# Antibody substitutions against a Coprothermobacter conserved protein

The binder, an antibody Fv, covers a helical surface on a conserved protein from Coprothermobacter. Along this surface, charged side chains alternate with glycines and other uncharged residues.

Target sequence: MDSTKDRVLKNLRRIDGQIRGIESMISEGRSCSEILYQIVAAREALKRVGVEIAKQHICQRTSEGEDMEQEIEKIIKIIASLS

Starting design: VH: QVQLVQSGAEVKKPGSSVKVSCKASGGKSNVPSVGWVRQAPGQGLEWVGSVATFFGRTNYARKFQGRVTITADKSSNIAYMELTSLRFEDTAVYYCARETYYPSRSDPDLWLTVLEVWGQGTTVTVSS VL: QSALTQPPSASGSPGQSVTISCTGTYNDDDDDFYVSWYQQHAGKVPKLMIFENTQRHSGVPDRFSGSKSGNTASLTVSGLQAEDEADYYCSSYLIYDHIIVFGGGTKLTVL

Co-folded model of the target and the binder:
Amino acid sequence: MDSTKDRVLKNLRRIDGQIRGIESMISEGRSCSEILYQIVAAREALKRVGVEIAKQHICQRTSEGEDMEQEIEKIIKIIASLS
Amino acid sequence: QVQLVQSGAEVKKPGSSVKVSCKASGGKSNVPSVGWVRQAPGQGLEWVGSVATFFGRTNYARKFQGRVTITADKSSNIAYMELTSLRFEDTAVYYCARETYYPSRSDPDLWLTVLEVWGQGTTVTVSS
Amino acid sequence: QSALTQPPSASGSPGQSVTISCTGTYNDDDDDFYVSWYQQHAGKVPKLMIFENTQRHSGVPDRFSGSKSGNTASLTVSGLQAEDEADYYCSSYLIYDHIIVFGGGTKLTVL
Repeated sequence: MDSTKDRVLKNLRRIDGQIRGIESMISEGRSCSEILYQIVAAREALKRVGVEIAKQHICQRTSEGEDMEQEIEKIIKIIASLS
Repeated sequence: QVQLVQSGAEVKKPGSSVKVSCKASGGKSNVPSVGWVRQAPGQGLEWVGSVATFFGRTNYARKFQGRVTITADKSSNIAYMELTSLRFEDTAVYYCARETYYPSRSDPDLWLTVLEVWGQGTTVTVSS
Repeated sequence: QSALTQPPSASGSPGQSVTISCTGTYNDDDDDFYVSWYQQHAGKVPKLMIFENTQRHSGVPDRFSGSKSGNTASLTVSGLQAEDEADYYCSSYLIYDHIIVFGGGTKLTVL
């Protein structure tokens, strides 16, 4: 899925920028709470990418006529662990 | 409050190399990223590359890839830009500047950067 | 998406307003076009004026304002003063490549 792959890759590059921002904040000696807030934001951004990948995987296999019941349960468990 | 002070003017022959230094000062002068911008006589600004001073991570403009090396000595707060295989068109003022990273107000997950504090510039003249 | 196009010159009389455009090639369906503006007086180092399209850097007079519409950013200098005569550069951070690009610059003349 080319458009979804492109969106996921762009979002990963944005998260790379967030990590660079966190590195910058640490180097500057910014406060602990400011840094931790941005770590949480980066985690949420990664979670959103993970959800997007999971949605696309399920959609692709369902349109190809596959029974996804066990795979969906596995993906739900993985996503729950990201919380 | 951070000040960036650069090394003095250089006159170089074609084919040689130049290494320009940029020292951050002003007390608590942690400069997390240093960018380099050049300006040829009568020309505009051109970004050369940058280094994250603590981690040593670099990014280079494609035009300079293979000829430029940007480094940082975090113990002394000095960044360096070395340009090799000099040509006449490399004659320029070379500025260092603090690359300041910040999260966008319109999209807080998006990080942007600006060149906030500038050094005084180092004139490099390539002449035979 | 790397080229930023500015007019090479602009002019105005004292007290007037002048707008300098900066047009990027942005062929992505992403809205990640953010422009900064730098002022450079002759023989001086550049100075950050505007960031994130509209935000004035500390100490910049409010007669300098920025805006963006689509892939065109604008710097407006109102109440033009003699000291505003300088070169003005737009710049963009290419987020996905982690590089900075500059426009060609606009020489602002105060008549």

All structures and binding effects described here come from computer prediction, not laboratory measurement. Residues are numbered sequentially along each chain. Each mutant is built on and compared with the template, the best design so far.

## Mutant 1

Problem: What does light-chain p.Asp32Asn in CDR-L1 do?

Solution: Computed binding holds steady, and the template stays. The neutral amide gives up a salt bridge to target Arg14 and only grazes it. New contacts may compensate: heavy-chain Lys28 hydrogen-bonds to the target Glu28 backbone, and heavy-chain Arg57 pairs with target Asp16.

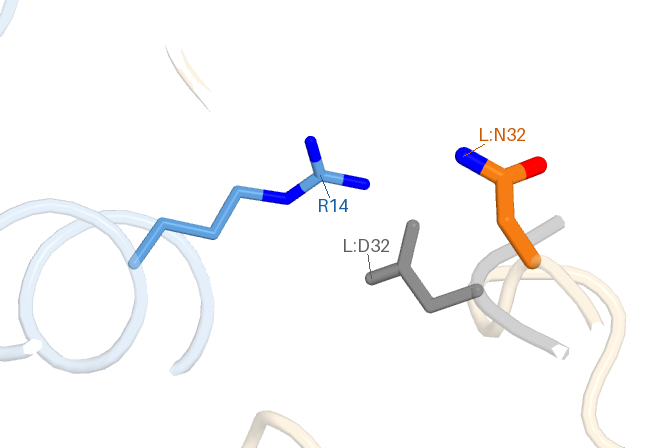
Light-chain p.Asp32Asn beside target Arg14, with the old side chain gray, the new one orange and target residues blue. Only one of the repeated predictions is pictured each time, with dashes for its possible hydrogen bonds; some don't hold up in repeat predictions, and the text doesn't count them.

## Mutant 2

Problem: How do heavy-chain p.Arg57Pro in CDR-H2 and p.Asp109Glu in CDR-H3 fare together?

Solution: Predicted binding is essentially unchanged, so neither is kept. Proline loses the salt bridge to target Glu23 and most contact with target Arg20, but removes a positive charge near that arginine, so the effects may cancel. Glu109 preserves the salt bridge to target Arg48.

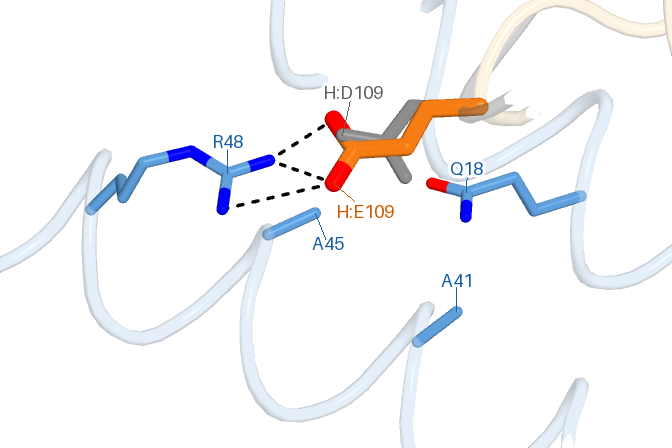
Heavy-chain p.Asp109Glu with target Gln18, Ala41, Ala45 and Arg48.

## Mutant 3

Problem: What follows from light-chain p.Asp30Glu in CDR-L1?

Solution: There is no clear predicted change, and the template stands. The charge is conserved, and neither side chain holds a lasting contact with the target.

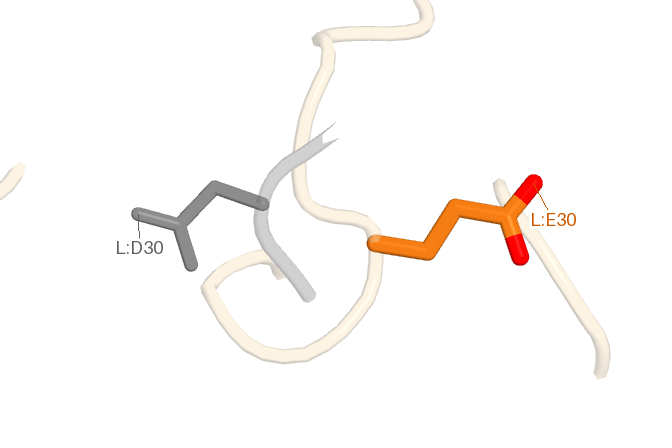
Light-chain p.Asp30Glu, with the old binder overlaid on the new pose and no target residue near enough to draw.

## Mutant 4

Problem: What happens with heavy-chain p.Asn30Gln in CDR-H1 plus p.Asp107Tyr and p.Trp111Gln in CDR-H3?

Solution: The trio is predicted to weaken binding and is discarded. In the template, Asn30 hydrogen-bonds to the target Ser27 backbone, Asp107 pairs with target Arg14, and Trp111 lies across target Gly17, Gln18, Gly21, Met25 and Gln38. The mutant cannot be placed reliably, so its contacts are unknown, and no single substitution can be blamed.

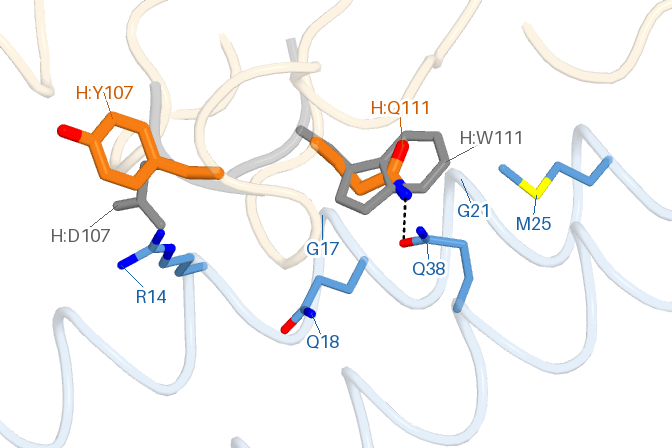
Heavy-chain p.Trp111Gln and p.Asp107Tyr with target Arg14, Gly17, Gln18, Gly21, Met25 and Gln38.

## Mutant 5

Problem: How does light-chain p.His98Gln in CDR-L3 affect the design?

Solution: Computed binding goes up, making this the template. Histidine hydrogen-bonds to target Asp16 and rests against target Arg20. Glutamine hydrogen-bonds to both, plausibly because its flexible amide can donate and accept at once. Heavy-chain Tyr101 also gains packing and a hydrogen bond with Arg20, while heavy-chain Arg57 switches its salt bridge from target Glu23 to Asp16.

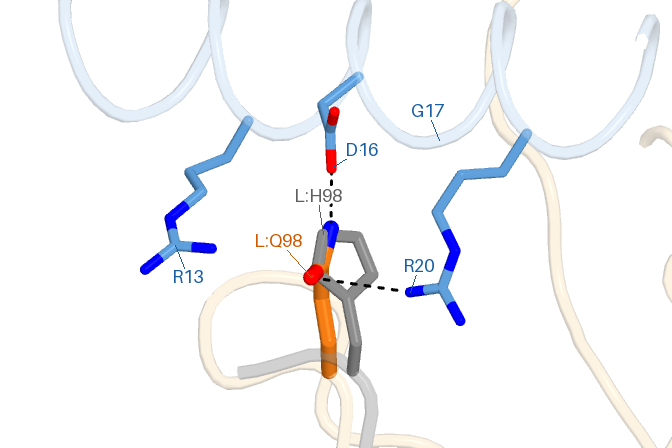
Light-chain p.His98Gln with target Arg13, Asp16, Gly17 and Arg20.

## Mutant 6

Problem: What is the effect of heavy-chain p.Trp111Ser in CDR-H3?

Solution: A large predicted loss follows, and tryptophan stays. Its rings cover target Gly17, Gln18, Gly21, Met25 and Gln38, whereas the serine mutant has no dependable placement. Glycines leave room on a helix for a broad side chain, and serine is probably too small to fill it.

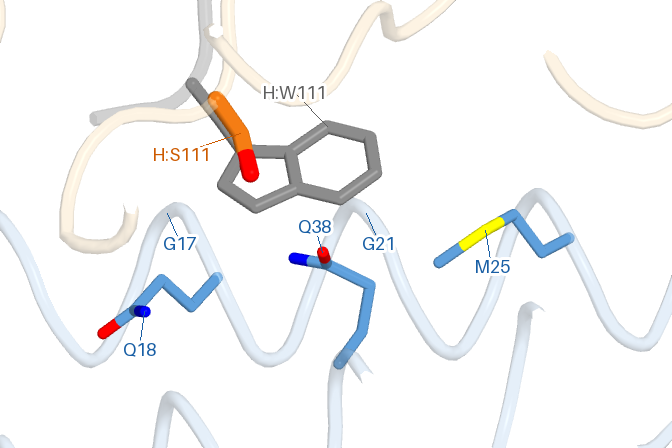
Heavy-chain p.Trp111Ser with target Gly17, Gln18, Gly21, Met25 and Gln38.

## Mutant 7

Problem: What comes of heavy-chain p.Tyr101Phe and p.Leu110Arg in CDR-H3 with light-chain p.Gln98Ala?

Solution: Computed binding goes down sharply, and none is kept. Phenylalanine and alanine lack the groups that hydrogen-bond to target Arg20 and, for Gln98, target Asp16. Arginine puts a positive charge where leucine leans on target Arg14. Any of these could contribute, but the modelled complex is too uncertain to say.

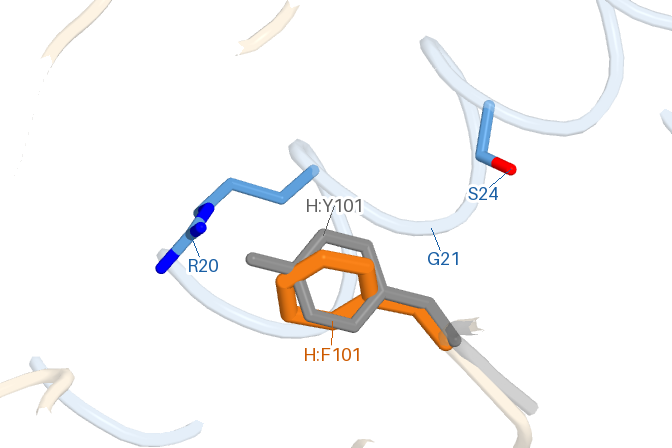
Heavy-chain p.Tyr101Phe with target Arg20, Gly21 and Ser24.

## Mutant 8

Problem: What does heavy-chain p.Ser33Phe in CDR-H1 do?

Solution: It is predicted to strengthen binding and joins the template. Serine makes no persistent contact, whereas the phenyl ring settles against target Arg20 and Ser24, and heavy-chain Arg57 stops packing against Arg20. An uncharged ring probably suits that arginine better than a neighbouring positive charge does.

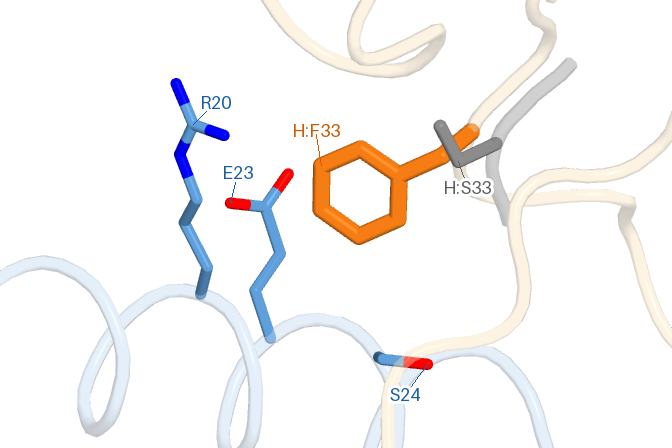
Heavy-chain p.Ser33Phe with target Arg20, Glu23 and Ser24.

## Mutant 9

Problem: How does heavy-chain p.Ser106Ala in CDR-H3 fare?

Solution: Computed binding stays level, and serine remains. Neither residue consistently reaches the target, so the hydroxyl appears dispensable.

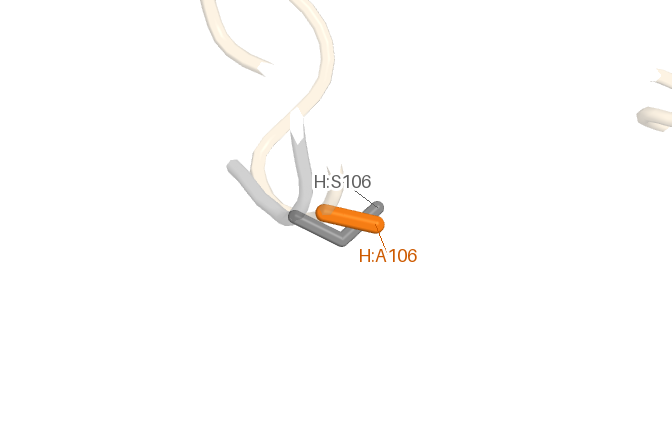
Heavy-chain p.Ser106Ala, with no target residue near enough to draw.

## Mutant 10

Problem: What follows from heavy-chain p.Tyr101Trp and p.Pro103Gln in CDR-H3?

Solution: The pair brings a predicted gain, and both carry forward. Trp101 loses tyrosine's hydrogen bond to target Arg20 but keeps the packing and extends it to target Gly17. Gln103 brushes target Gln38, where proline had no regular contact, and heavy-chain Phe33 now meets target Glu23. The broader ring may help, though neither substitution is tested alone.

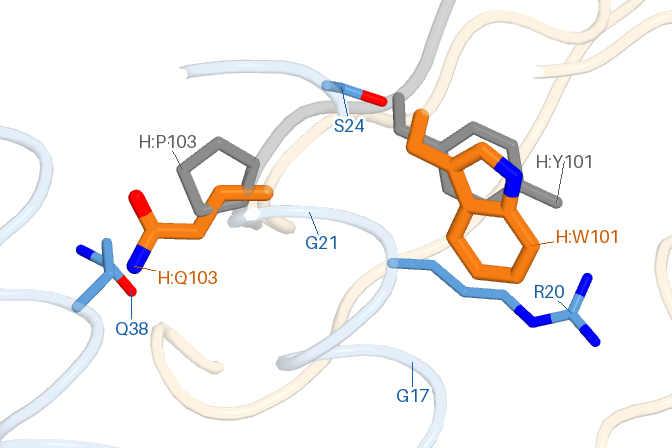
Heavy-chain p.Tyr101Trp and p.Pro103Gln with target Gly17, Arg20, Gly21, Ser24 and Gln38.

## Mutant 11

Problem: What happens with heavy-chain p.Asn30Pro in CDR-H1?

Solution: Predicted binding hardly moves, and the template is retained. By now Asn30 only skims target Ser27, as does proline, so there seems little to lose.

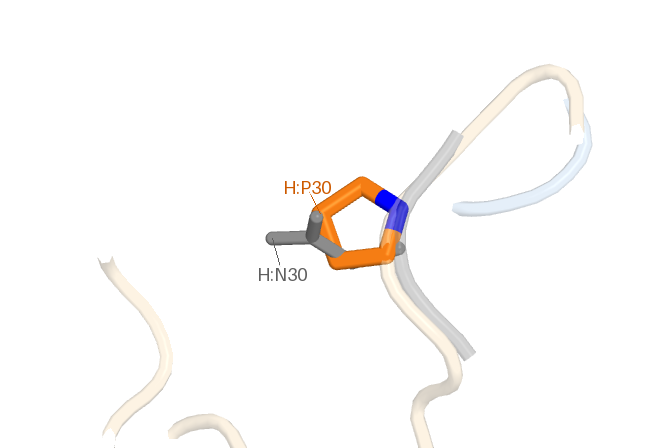
Heavy-chain p.Asn30Pro, with no target residue near enough to draw.

## Mutant 12

Problem: What is the effect of light-chain p.Gln98Trp in CDR-L3?

Solution: The result is a predicted loss, so glutamine stays. In the current template it hydrogen-bonds to target Arg13 and Asp16 and lies against Arg13. Tryptophan presses against both but keeps only the Asp16 bond. Like the earlier histidine, a ring seems less suited than a flexible amide to bridging these opposite charges.

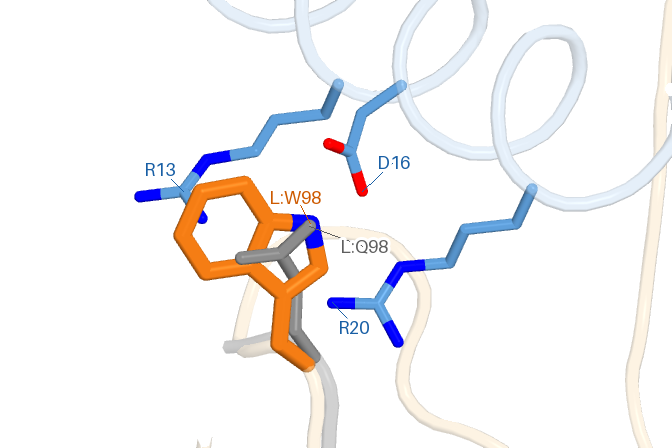
Light-chain p.Gln98Trp with target Arg13, Asp16 and Arg20.

## Mutant 13

Problem: What comes of heavy-chain p.Ser106Ala, p.Thr113Ala and p.Val114Ala in CDR-H3?

Solution: No appreciable change is predicted, and none is adopted. These positions lack stable target contacts before and after, which probably explains their tolerance of alanine.

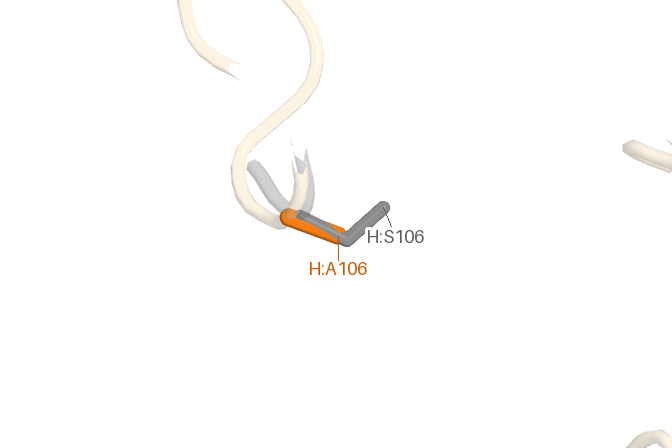
Heavy-chain p.Ser106Ala, with no target residue close enough to show.

## Mutant 14

Problem: How does heavy-chain p.Phe55Leu in CDR-H2 affect the design?

Solution: Computed binding is much as before, and the template stands. Both hydrophobic side chains make only glancing contact with target Glu23. Light-chain Gln98 loses its hydrogen bond to target Arg13 without evident cost.

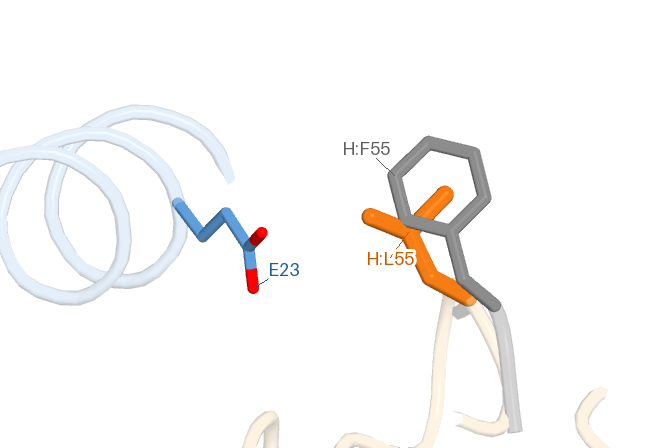
Heavy-chain p.Phe55Leu beside target Glu23.

## Mutant 15

Problem: What do heavy-chain p.Ala52Gly and p.Phe55Leu in CDR-H2 do alongside light-chain p.Tyr96Met in CDR-L3?

Solution: Together they are predicted to strengthen binding, and all enter the template. Gly52 drops alanine's faint contact with target Glu23, while Leu55 now nestles against that glutamate. Met96 keeps tyrosine's packing with target Lys10 and backbone hydrogen bond to target Arg13, and its flexible, nonpolar chain also reaches target Leu9. Since p.Phe55Leu alone is neutral, the gain likely needs one or both of the others.

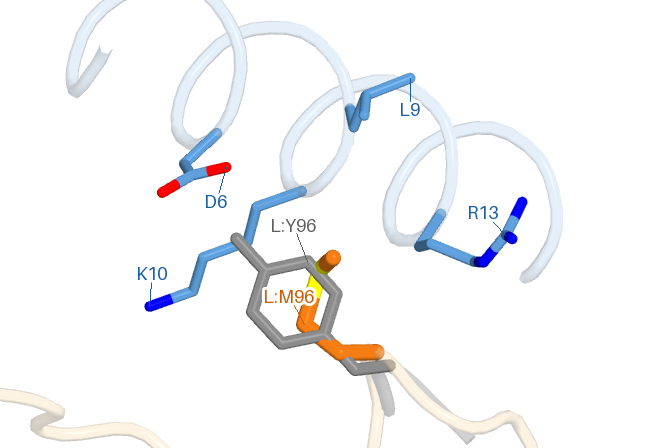
Light-chain p.Tyr96Met with target Asp6, Leu9, Lys10 and Arg13.

## Mutant 16

Problem: What does light-chain p.Asp30Glu do in this template?

Solution: Predicted binding is effectively unaltered, so aspartate remains. Neither acid engages the target consistently. Heavy-chain Pro32 gains contact with target Ser24, and light-chain Met96 with target Arg13, to no apparent benefit.

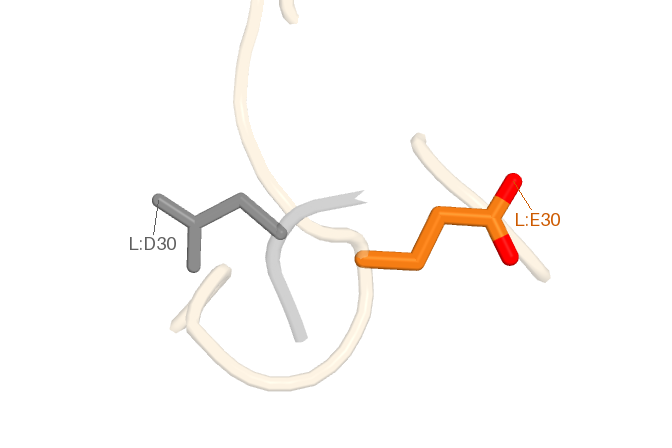
Light-chain p.Asp30Glu, with the old binder superimposed on the new pose and no target residue within drawing range.

## Mutant 17

Problem: What follows from heavy-chain p.Phe33Asn in CDR-H1 with p.Asp107Trp and p.Trp111Asn in CDR-H3?

Solution: Computed binding goes down steeply, and all are rejected. Asn33 only brushes target Arg20, Glu23 and Ser24, replacing a ring seated against Arg20 and Glu23. Trp107 forfeits the salt bridge to target Arg14. Asn111 retains target Gly17 and Gln18 and hydrogen-bonds to Gln38, but leaves Gly21 and Met25.

Heavy-chain Arg98 also loses target Glu28, and heavy-chain Leu110 loses Arg14. New contacts, including a salt bridge from light-chain Asp32 to Arg14, do not compensate. Lost ring packing fits mutants 6 and 8, though each substitution's share is unknown.

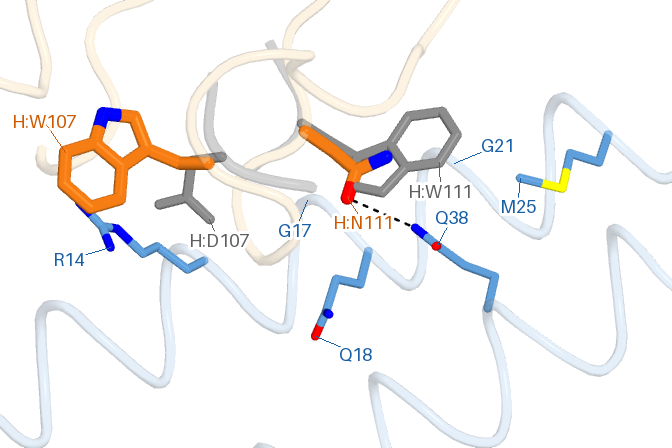
Heavy-chain p.Trp111Asn and p.Asp107Trp with target Arg14, Gly17, Gln18, Gly21, Met25 and Gln38.

## The final design

Mutant 15 is the best overall, with a confidently modelled interface and a large predicted gain over the start. It carries heavy-chain p.Ser33Phe, p.Ala52Gly, p.Phe55Leu, p.Tyr101Trp and p.Pro103Gln, plus light-chain p.Tyr96Met and p.His98Gln.

Final design: VH: QVQLVQSGAEVKKPGSSVKVSCKASGGKSNVPFVGWVRQAPGQGLEWVGSVGTFLGRTNYARKFQGRVTITADKSSNIAYMELTSLRFEDTAVYYCARETWYQSRSDPDLWLTVLEVWGQGTTVTVSS VL: QSALTQPPSASGSPGQSVTISCTGTYNDDDDDFYVSWYQQHAGKVPKLMIFENTQRHSGVPDRFSGSKSGNTASLTVSGLQAEDEADYYCSSYLIMDQIIVFGGGTKLTVL

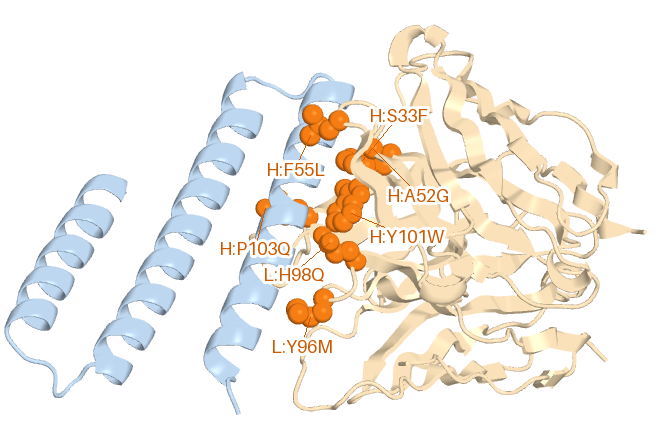
The whole final complex, with the target pale blue, the binder pale orange and side chains that differ from the start as orange spheres.

## What the target wants

The predictions favor broad rings on the helical face: heavy-chain Trp111 over target Gly17, Gln18, Gly21, Met25 and Gln38, and heavy-chain Phe33 against target Arg20 and Glu23. At light-chain 98, they favor a flexible amide beside target Arg13 and Asp16. Heavy-chain Trp101 over target Gly17 and Arg20, heavy-chain Leu55 against target Glu23, and light-chain Met96 against target Leu9 and Lys10 are supported only as parts of combinations.

Complementary charges complete the modelled interface, though their individual worth is uncertain. Heavy-chain Asp107, Asp109, Arg57 and Arg98 pair with target Arg14, Arg48, Asp16 and Glu28, respectively, and light-chain Asp32 with target Lys10.

Substitutions confined to positions without firm contacts make little computed difference unless they create one. The predictions argue against a bulky ring at light-chain 98, against the combination that strips hydrogen bonds around target Arg20 while putting arginine beside target Arg14, and above all against a smaller polar residue in place of heavy-chain Trp111.